Editing a minibinder against TfoX

The target was the bacterial competence protein TfoX, or possibly one domain of it, and the binder was a 64-residue minibinder. Every structure and outcome here was computed, and none was measured in a laboratory.

Target sequence: MPSSESVLEYLKDQLSEVPDVRFRPMMGEYLLYVRGKLIGGLYDDMLLLKPTAGARSLLPDAPMEKPYGSSSGEGGRGGPEMLFVEDTDDRELLASVVLATADALPEPGKKPRNRKNIPQSNDLENPS

Starting design: QRRRRSRRERRRLFRLLLLLYRLRKAVMELIMYTTDEQEAEKIIEYRDKQYEAIIEEIKREAAQ

Predicted complex (target, then binder):
């Protein structure tokens, strides 16, 4: 189900103190970028964040939700779950959760990762 | 008249809605594993075009 513009505008206001917050429309929903990192989004009027230890520490009881994986499209298994931020009225807590999520994710553009082809040394292992 | 077109319209609309669902699911899965904004934007740009095409086809079906 599409997310409403009124929920979006409320979230933008609640996050107005967080630098570099961007909501990107996508297929009737919105992606949330913070400091160039995709940290979650607004899906079906739910603010869902990628799970991180920092965010979980701040919201120990937050439920987990799947954007398309629970009751509407897939069985309840195997898909990624996201942390559902139920209470968005506490501006300082909301900012802390969003920033903790961004802090835990890789920095954009600083270290492109291609780990499939780590150069192996041509050194011969001669344990003889 | 309306009876026959309604049944065919319902089947075609169902297939289009299923395509939308599959498209959104595929994009959400890819985005869950992508952190970099520039990489995410490349994935989304292609899928946005597919999404708009399906929406336009649904509008054409509803106008018949």

The starting design met the target with two helices and the loop between them. On the first helix, L23, R24, V27, M28, I31 and M32 covered a largely hydrophobic surface including target M26, M27, L38, Y68 and P80. Loop residue T35 formed a backbone hydrogen bond with target L38. On the second helix, E37 formed a salt bridge with target R22, while E41 and D48 paired with target R24. Each step edited the best design so far, called the working design. Residues are the binder's unless marked as the target's.

Step 1. The edits were D36E/E37R/A40G/R47I. D36 had rested on target P108, A40 on target Y33, and R47 had no stable partner. E37 had its salt bridge and a backbone bond to target G36. With these edits, predicted affinity fell sharply, and no reliable pose emerged. An arginine facing target R22 may have been repelled, and glycine may have loosened the helix.

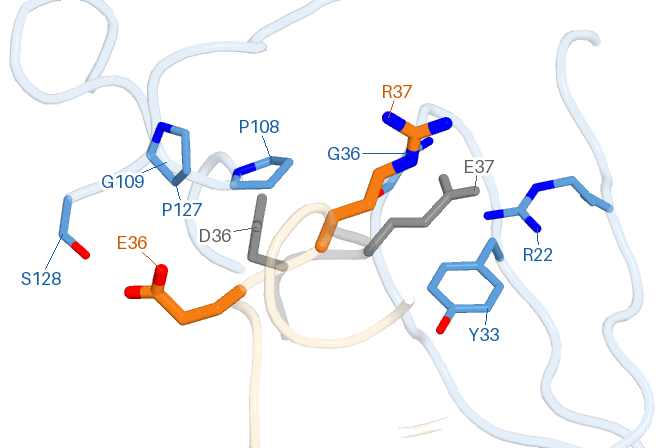
E37R and D36E near target R22, Y33, G36 and P108, with old side chains gray, new ones orange and target residues blue. In every panel, a dashed line is a polar contact in that particular model; only those that persist from model to model count as bonds in the text.

Step 2. In L19R/R24Q, L19 had made no lasting contact, while R24 had lain against target M27 and Y68. The variant was predicted to bind more loosely. Q24 kept both contacts and added a backbone hydrogen bond to target Y68, and R19 found no partner. The contacts did not explain the decline.

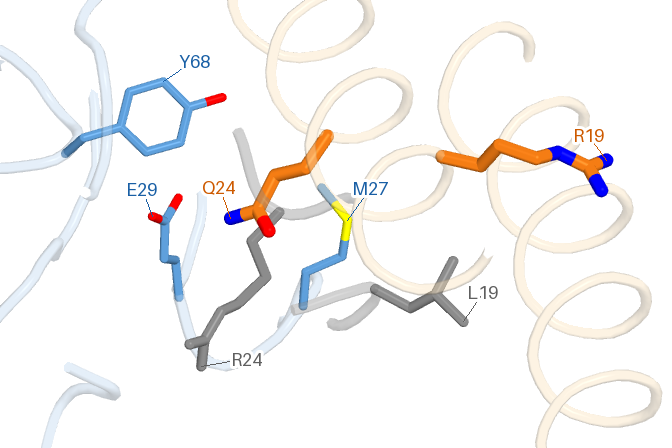
R24Q and L19R with target M27, E29 and Y68.

Step 3. R24Q/E37V paired the same glutamine with removal of the acid that had bridged to target R22. The prediction classed this as strongly affinity-reducing, and the binder could not be placed with confidence. Losing the salt bridge may have compounded a cost at position 24, but valine was not tested alone.

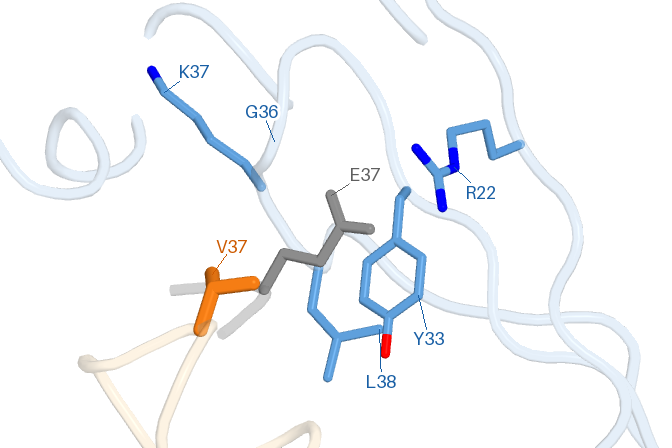
E37V, laid onto the earlier design's pose, with target R22, Y33, G36, K37 and L38.

Step 4. R24E/E41W changed the arginine beside target M27 and Y68, and the glutamate that had bonded to target R24 and Y33. The computed verdict was strongly unfavorable, with no dependable pose. Tryptophan could not make the salt bridge, and the charge at 24 was reversed, so either edit could have been responsible.

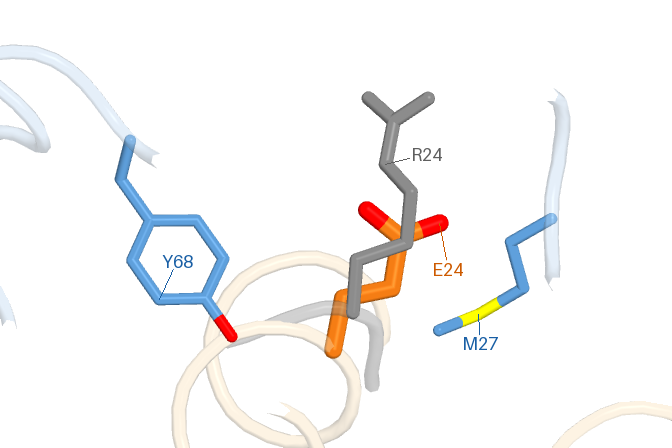
R24E with target M27 and Y68.

Step 5. The edits were E29Y/L30I/I31L/I44V. E29 and L30 had lacked stable contacts, I31 had touched target L31 and L38, and I44 had touched target R24, M26 and L31. The predicted effect on binding was favorable, and this became the working design. Y29 lay against target G79 and P80 and hydrogen-bonded to the backbone of the former. L31 kept its packing and gained a backbone bond to target K50, V44 lost touch with target L31, and I30 stayed free. An aromatic ring suits a glycine-proline surface and plausibly helped, though no edit was isolated.

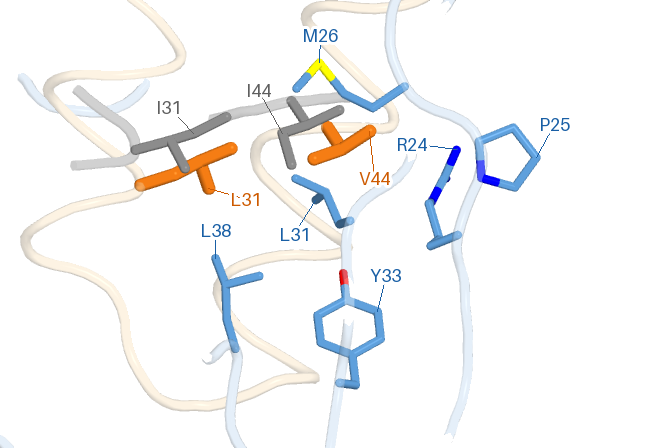
I31L and I44V with target R24, M26, L31 and L38.

Step 6. Next came R24N/K25Q/E37D/E39F. R24 had touched target M27 and now also paired with target E29, K25 had grazed target Y68 and G78, E37 had met target Y33 and G36, and E39 had been free. Relative to the working design, the modelled interaction was much weaker, and its geometry was uncertain. The shorter side chains at 24 and 37 may have failed to reach their partners.

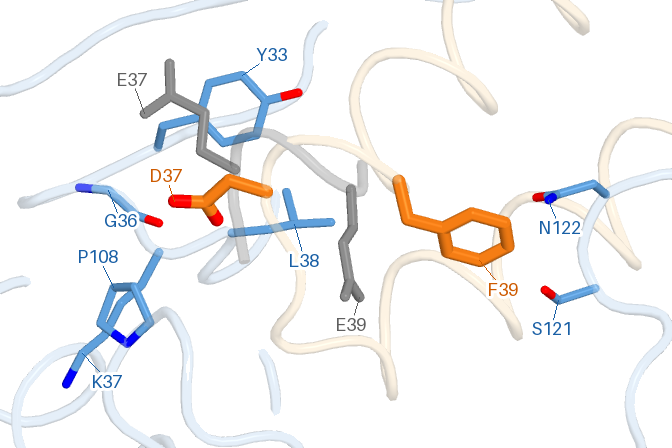
E37D and E39F, laid onto the earlier design's pose, with target Y33, G36, K37 and L38.

Step 7. L23N/Y29N/A40L/Y46L altered the contacts of L23 with target M27, Y29 with target G79 and P80, and A40 with target Y33, along with the unengaged Y46. Expected affinity dropped steeply, and the model settled on no pose. The two asparagines probably gave up useful nonpolar packing, and leucine may have crowded position 40.

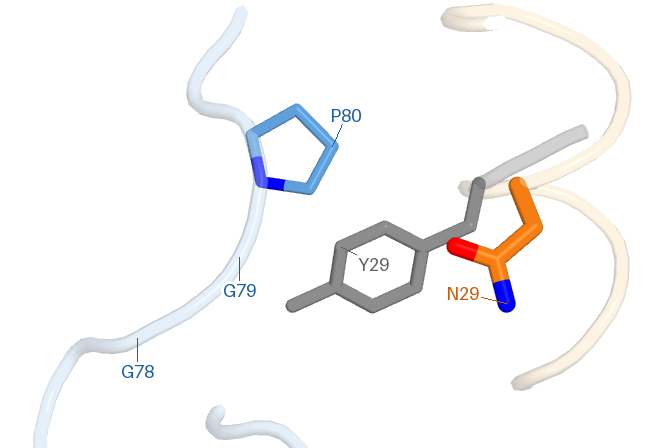
Y29N with target G78, G79 and P80.

Step 8. In T35S/E37V/Y46E/Q50I, T35 had touched target K37 and P106, E37 had touched target Y33 and G36, and the other two had no steady partners. The variant was predicted to bind about as well as the working design, which was retained. S35 lost its packing but kept the backbone bond to target L38. V37 kept the packing and the backbone bond to target G36 and added target K37, while A40 lost target Y33. The preserved backbone bonds may explain the tolerance. Unlike in step 3, E37 had no salt bridge to lose here.

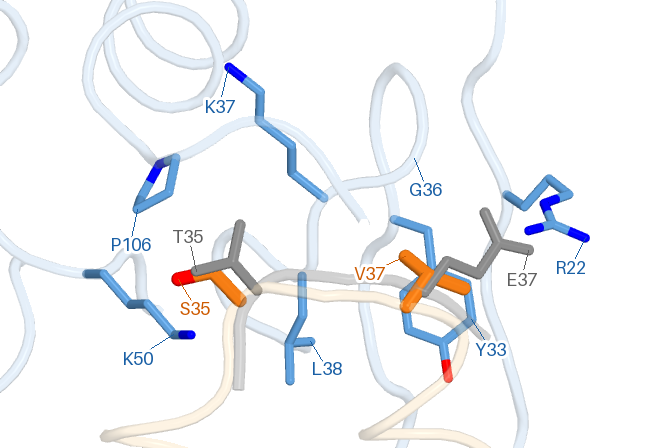
T35S and E37V with target Y33, G36, K37, L38 and P106.

Step 9. T35S/E37Q revisited the two residues whose backbones had bonded to target L38 and G36. The computed classification was strongly affinity-reducing, with no trustworthy pose. Serine had just been tolerated, which cast suspicion on glutamine, but the accompanying edits also differed. The contacts offered no explanation.

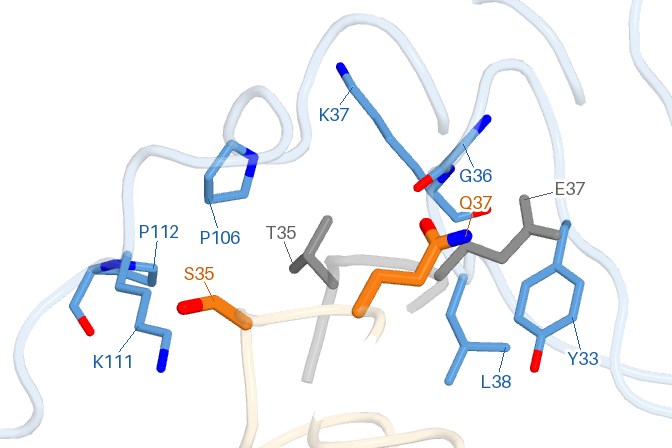
E37Q and T35S, laid onto the earlier design's pose, with target Y33, G36, K37, L38 and P106.

Step 10. In M28A/Y33D, M28 had pressed against target Y43, P67 and Y68, whereas Y33 had no regular contact. The predicted verdict was favorable, and both edits were carried forward. A28 only brushed target P67, G79 and P80, and D33 stayed free. Elsewhere, Y21 gained packing and a hydrogen bond with target R77, and M32 gained a backbone bond to target K50. The smaller residue may have let the helix settle differently, although an effect of D33 could not be excluded.

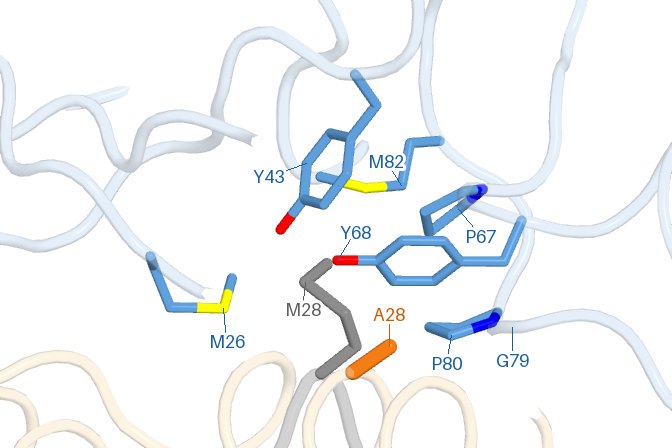
M28A with target Y43, P67, Y68, G79 and P80.

Step 11. The edits were Y21F/R24K/A28L/A40R. Y21 had hydrogen-bonded to the backbone of target R77 and G78, R24 had touched target M27 and Y68, A28 had skimmed target P67, and A40 had met target Y33. The modelled effect on binding was very unfavorable, and the pose shifted. F21, lacking the hydroxyl, only grazed target Y43. K24 paired with target E29, L28 met target Y43 and P67, and R40 met target L38. L31 lost target L38 and K50, and M32 traded target P51 for L38 and G40. Added bulk at 28 and 40 may have displaced the binder.

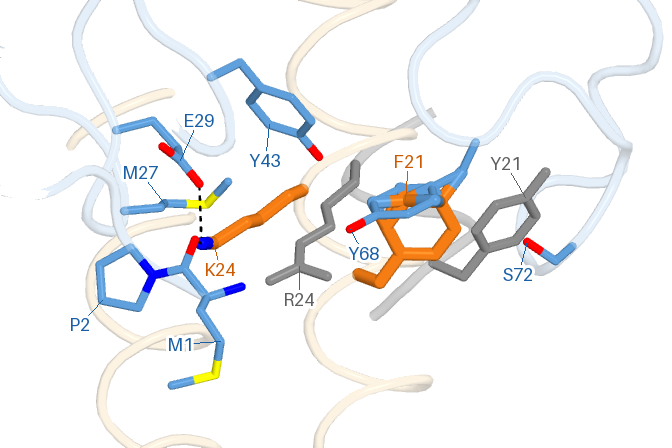
R24K and Y21F with target M27, E29, Y43 and Y68.

Step 12. L23W/E39Y/D48N/Y51L changed the free E39 and three residues around target M27. L23 and Y51 had packed against it, Y51 and D48 had bonded to its backbone, and D48 had also paired with target R24. The predicted interaction was far weaker than the working design's, with no convincing placement. Tryptophan may have crowded the methionine, and leucine could not supply tyrosine's hydrogen bond.

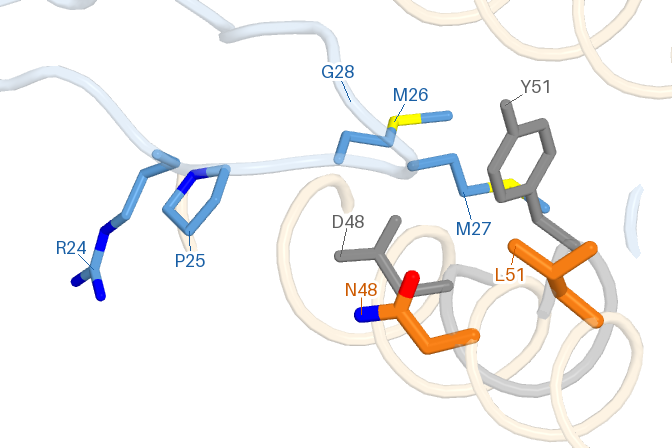
D48N and Y51L with target R24, P25, M26, M27 and G28.

Step 13. In K25L/L31Y/D33H/V44P, K25 had engaged target G76, R77 and G78, L31 had met target L31, L38 and K50, and V44 had met target R24 and M26. D33 had been free. Computed affinity fell a long way, and no pose was well supported. Proline probably disrupted the second helix, and tyrosine may have been too large at 31.

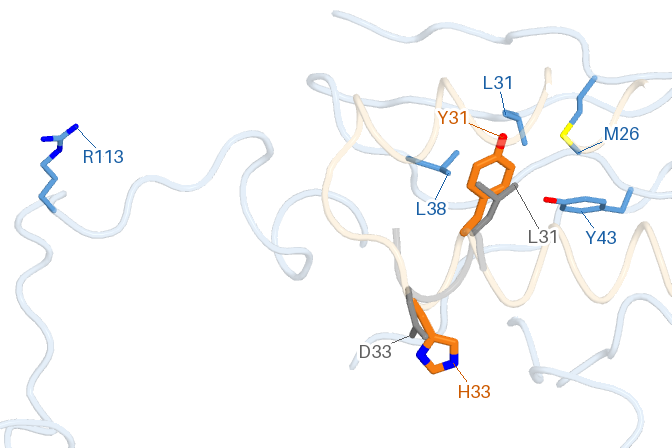
L31Y and D33H with target M26, L31, L38 and Y43.

Step 14. The edits were R24K/D33E/T35N/E45D. R24 had touched target M27 and Y68, T35 had packed against target K37, L105 and P106, E45 had grazed target R24, and D33 had no partner. Predicted binding was about the same, so the working design stayed. K24 kept only target Y68, and E33 remained free. N35 lost its packing but kept the backbone bond and added a hydrogen bond to target K50. D45 formed a salt bridge with target R24, and A28 sat more firmly on target P80, while Y51 lost its hydrogen bond. Gains and losses apparently balanced.

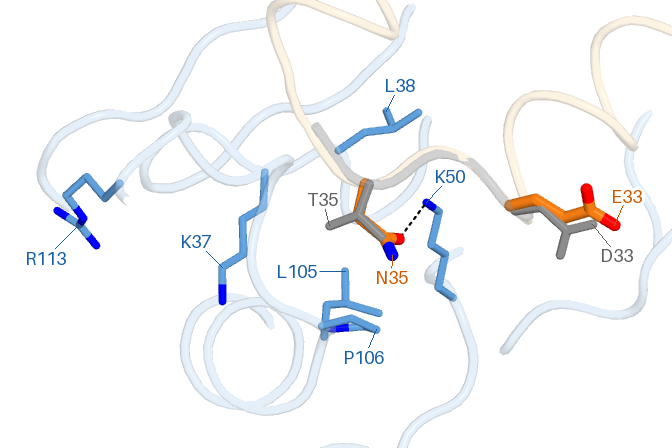
T35N and D33E with target K37, L38, K50, L105 and P106.

Step 15. L23Q/Y51K replaced two residues that had packed against target M27, with Y51 also bonding to its backbone. The prediction classed the pair as strongly affinity-reducing. Q23 lost contact, and K51 kept the packing without the bond. V27 also left target M27, and Y21 left target R77. Polar side chains seemed a poor cover for the methionine, and the loosening appeared to spread along the helix.

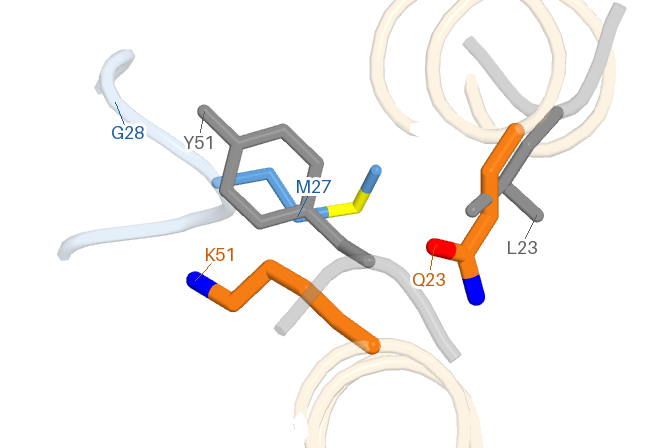
Y51K and L23Q with target M27 and G28.

Step 16. In R47A/D48N, R47 had no persistent contact, while D48 had paired with target R24 and bonded to the backbone of target M27. The modelled verdict was favorable, and both edits were kept. A47 packed against target M27, and N48 kept the hydrogen bond without the salt bridge. K25 gained a bond to the backbone of target R77, while packing was lost between Y21 and target R77, R24 and target M27, and V44 and target R24. Alanine may have improved the nonpolar cover around the methionine. D48N had also appeared in step 12, suggesting that its companions caused that loss.

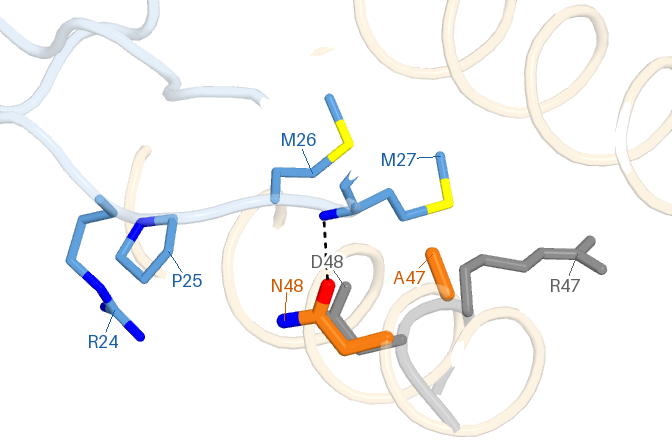
D48N and R47A with target R24, P25, M26 and M27.

The design from step 16 was the best overall, carrying M28A/E29Y/L30I/I31L/Y33D/I44V/R47A/D48N. It had a confidently modelled interface and was predicted to bind far better than the start.

Final design: QRRRRSRRERRRLFRLLLLLYRLRKAVAYILMDTTDEQEAEKIVEYANKQYEAIIEEIKREAAQ

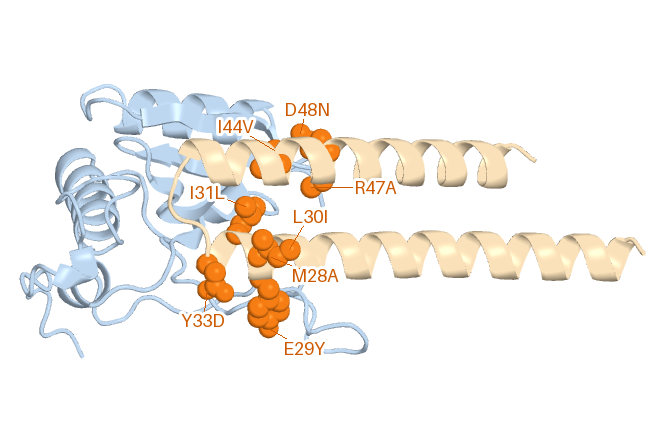
The whole final complex, with the target pale blue, the binder pale orange and side chains that differ from the start as orange spheres.

Because edits always came in groups, the preferences at single positions remain inferences. The predictions favored largely nonpolar cover for target M27 from L23, V27, A47 and Y51, with N48 bonding to its backbone. They favored a small residue at 28, tyrosine at 29 against target G79 and P80, and medium hydrophobic side chains at 31, 32 and 44 against target L31, L38, M82 and M26.

Around the turn, the favored designs kept backbone bonds to target K50, L38 and G36, while serine or asparagine could stand in at 35. They retained glutamates at 37 and 41, facing target R22 and R24, although valine at 37 was tolerated once. A long basic residue at 24 and alanine at 40 also persisted. The predictions disfavored combinations that put polar residues at 23, removed the tyrosine at 21, 29 or 51, added bulk at 23, 31 or 40, reversed the charge at 24 or 37, or placed glycine or proline in the second helix.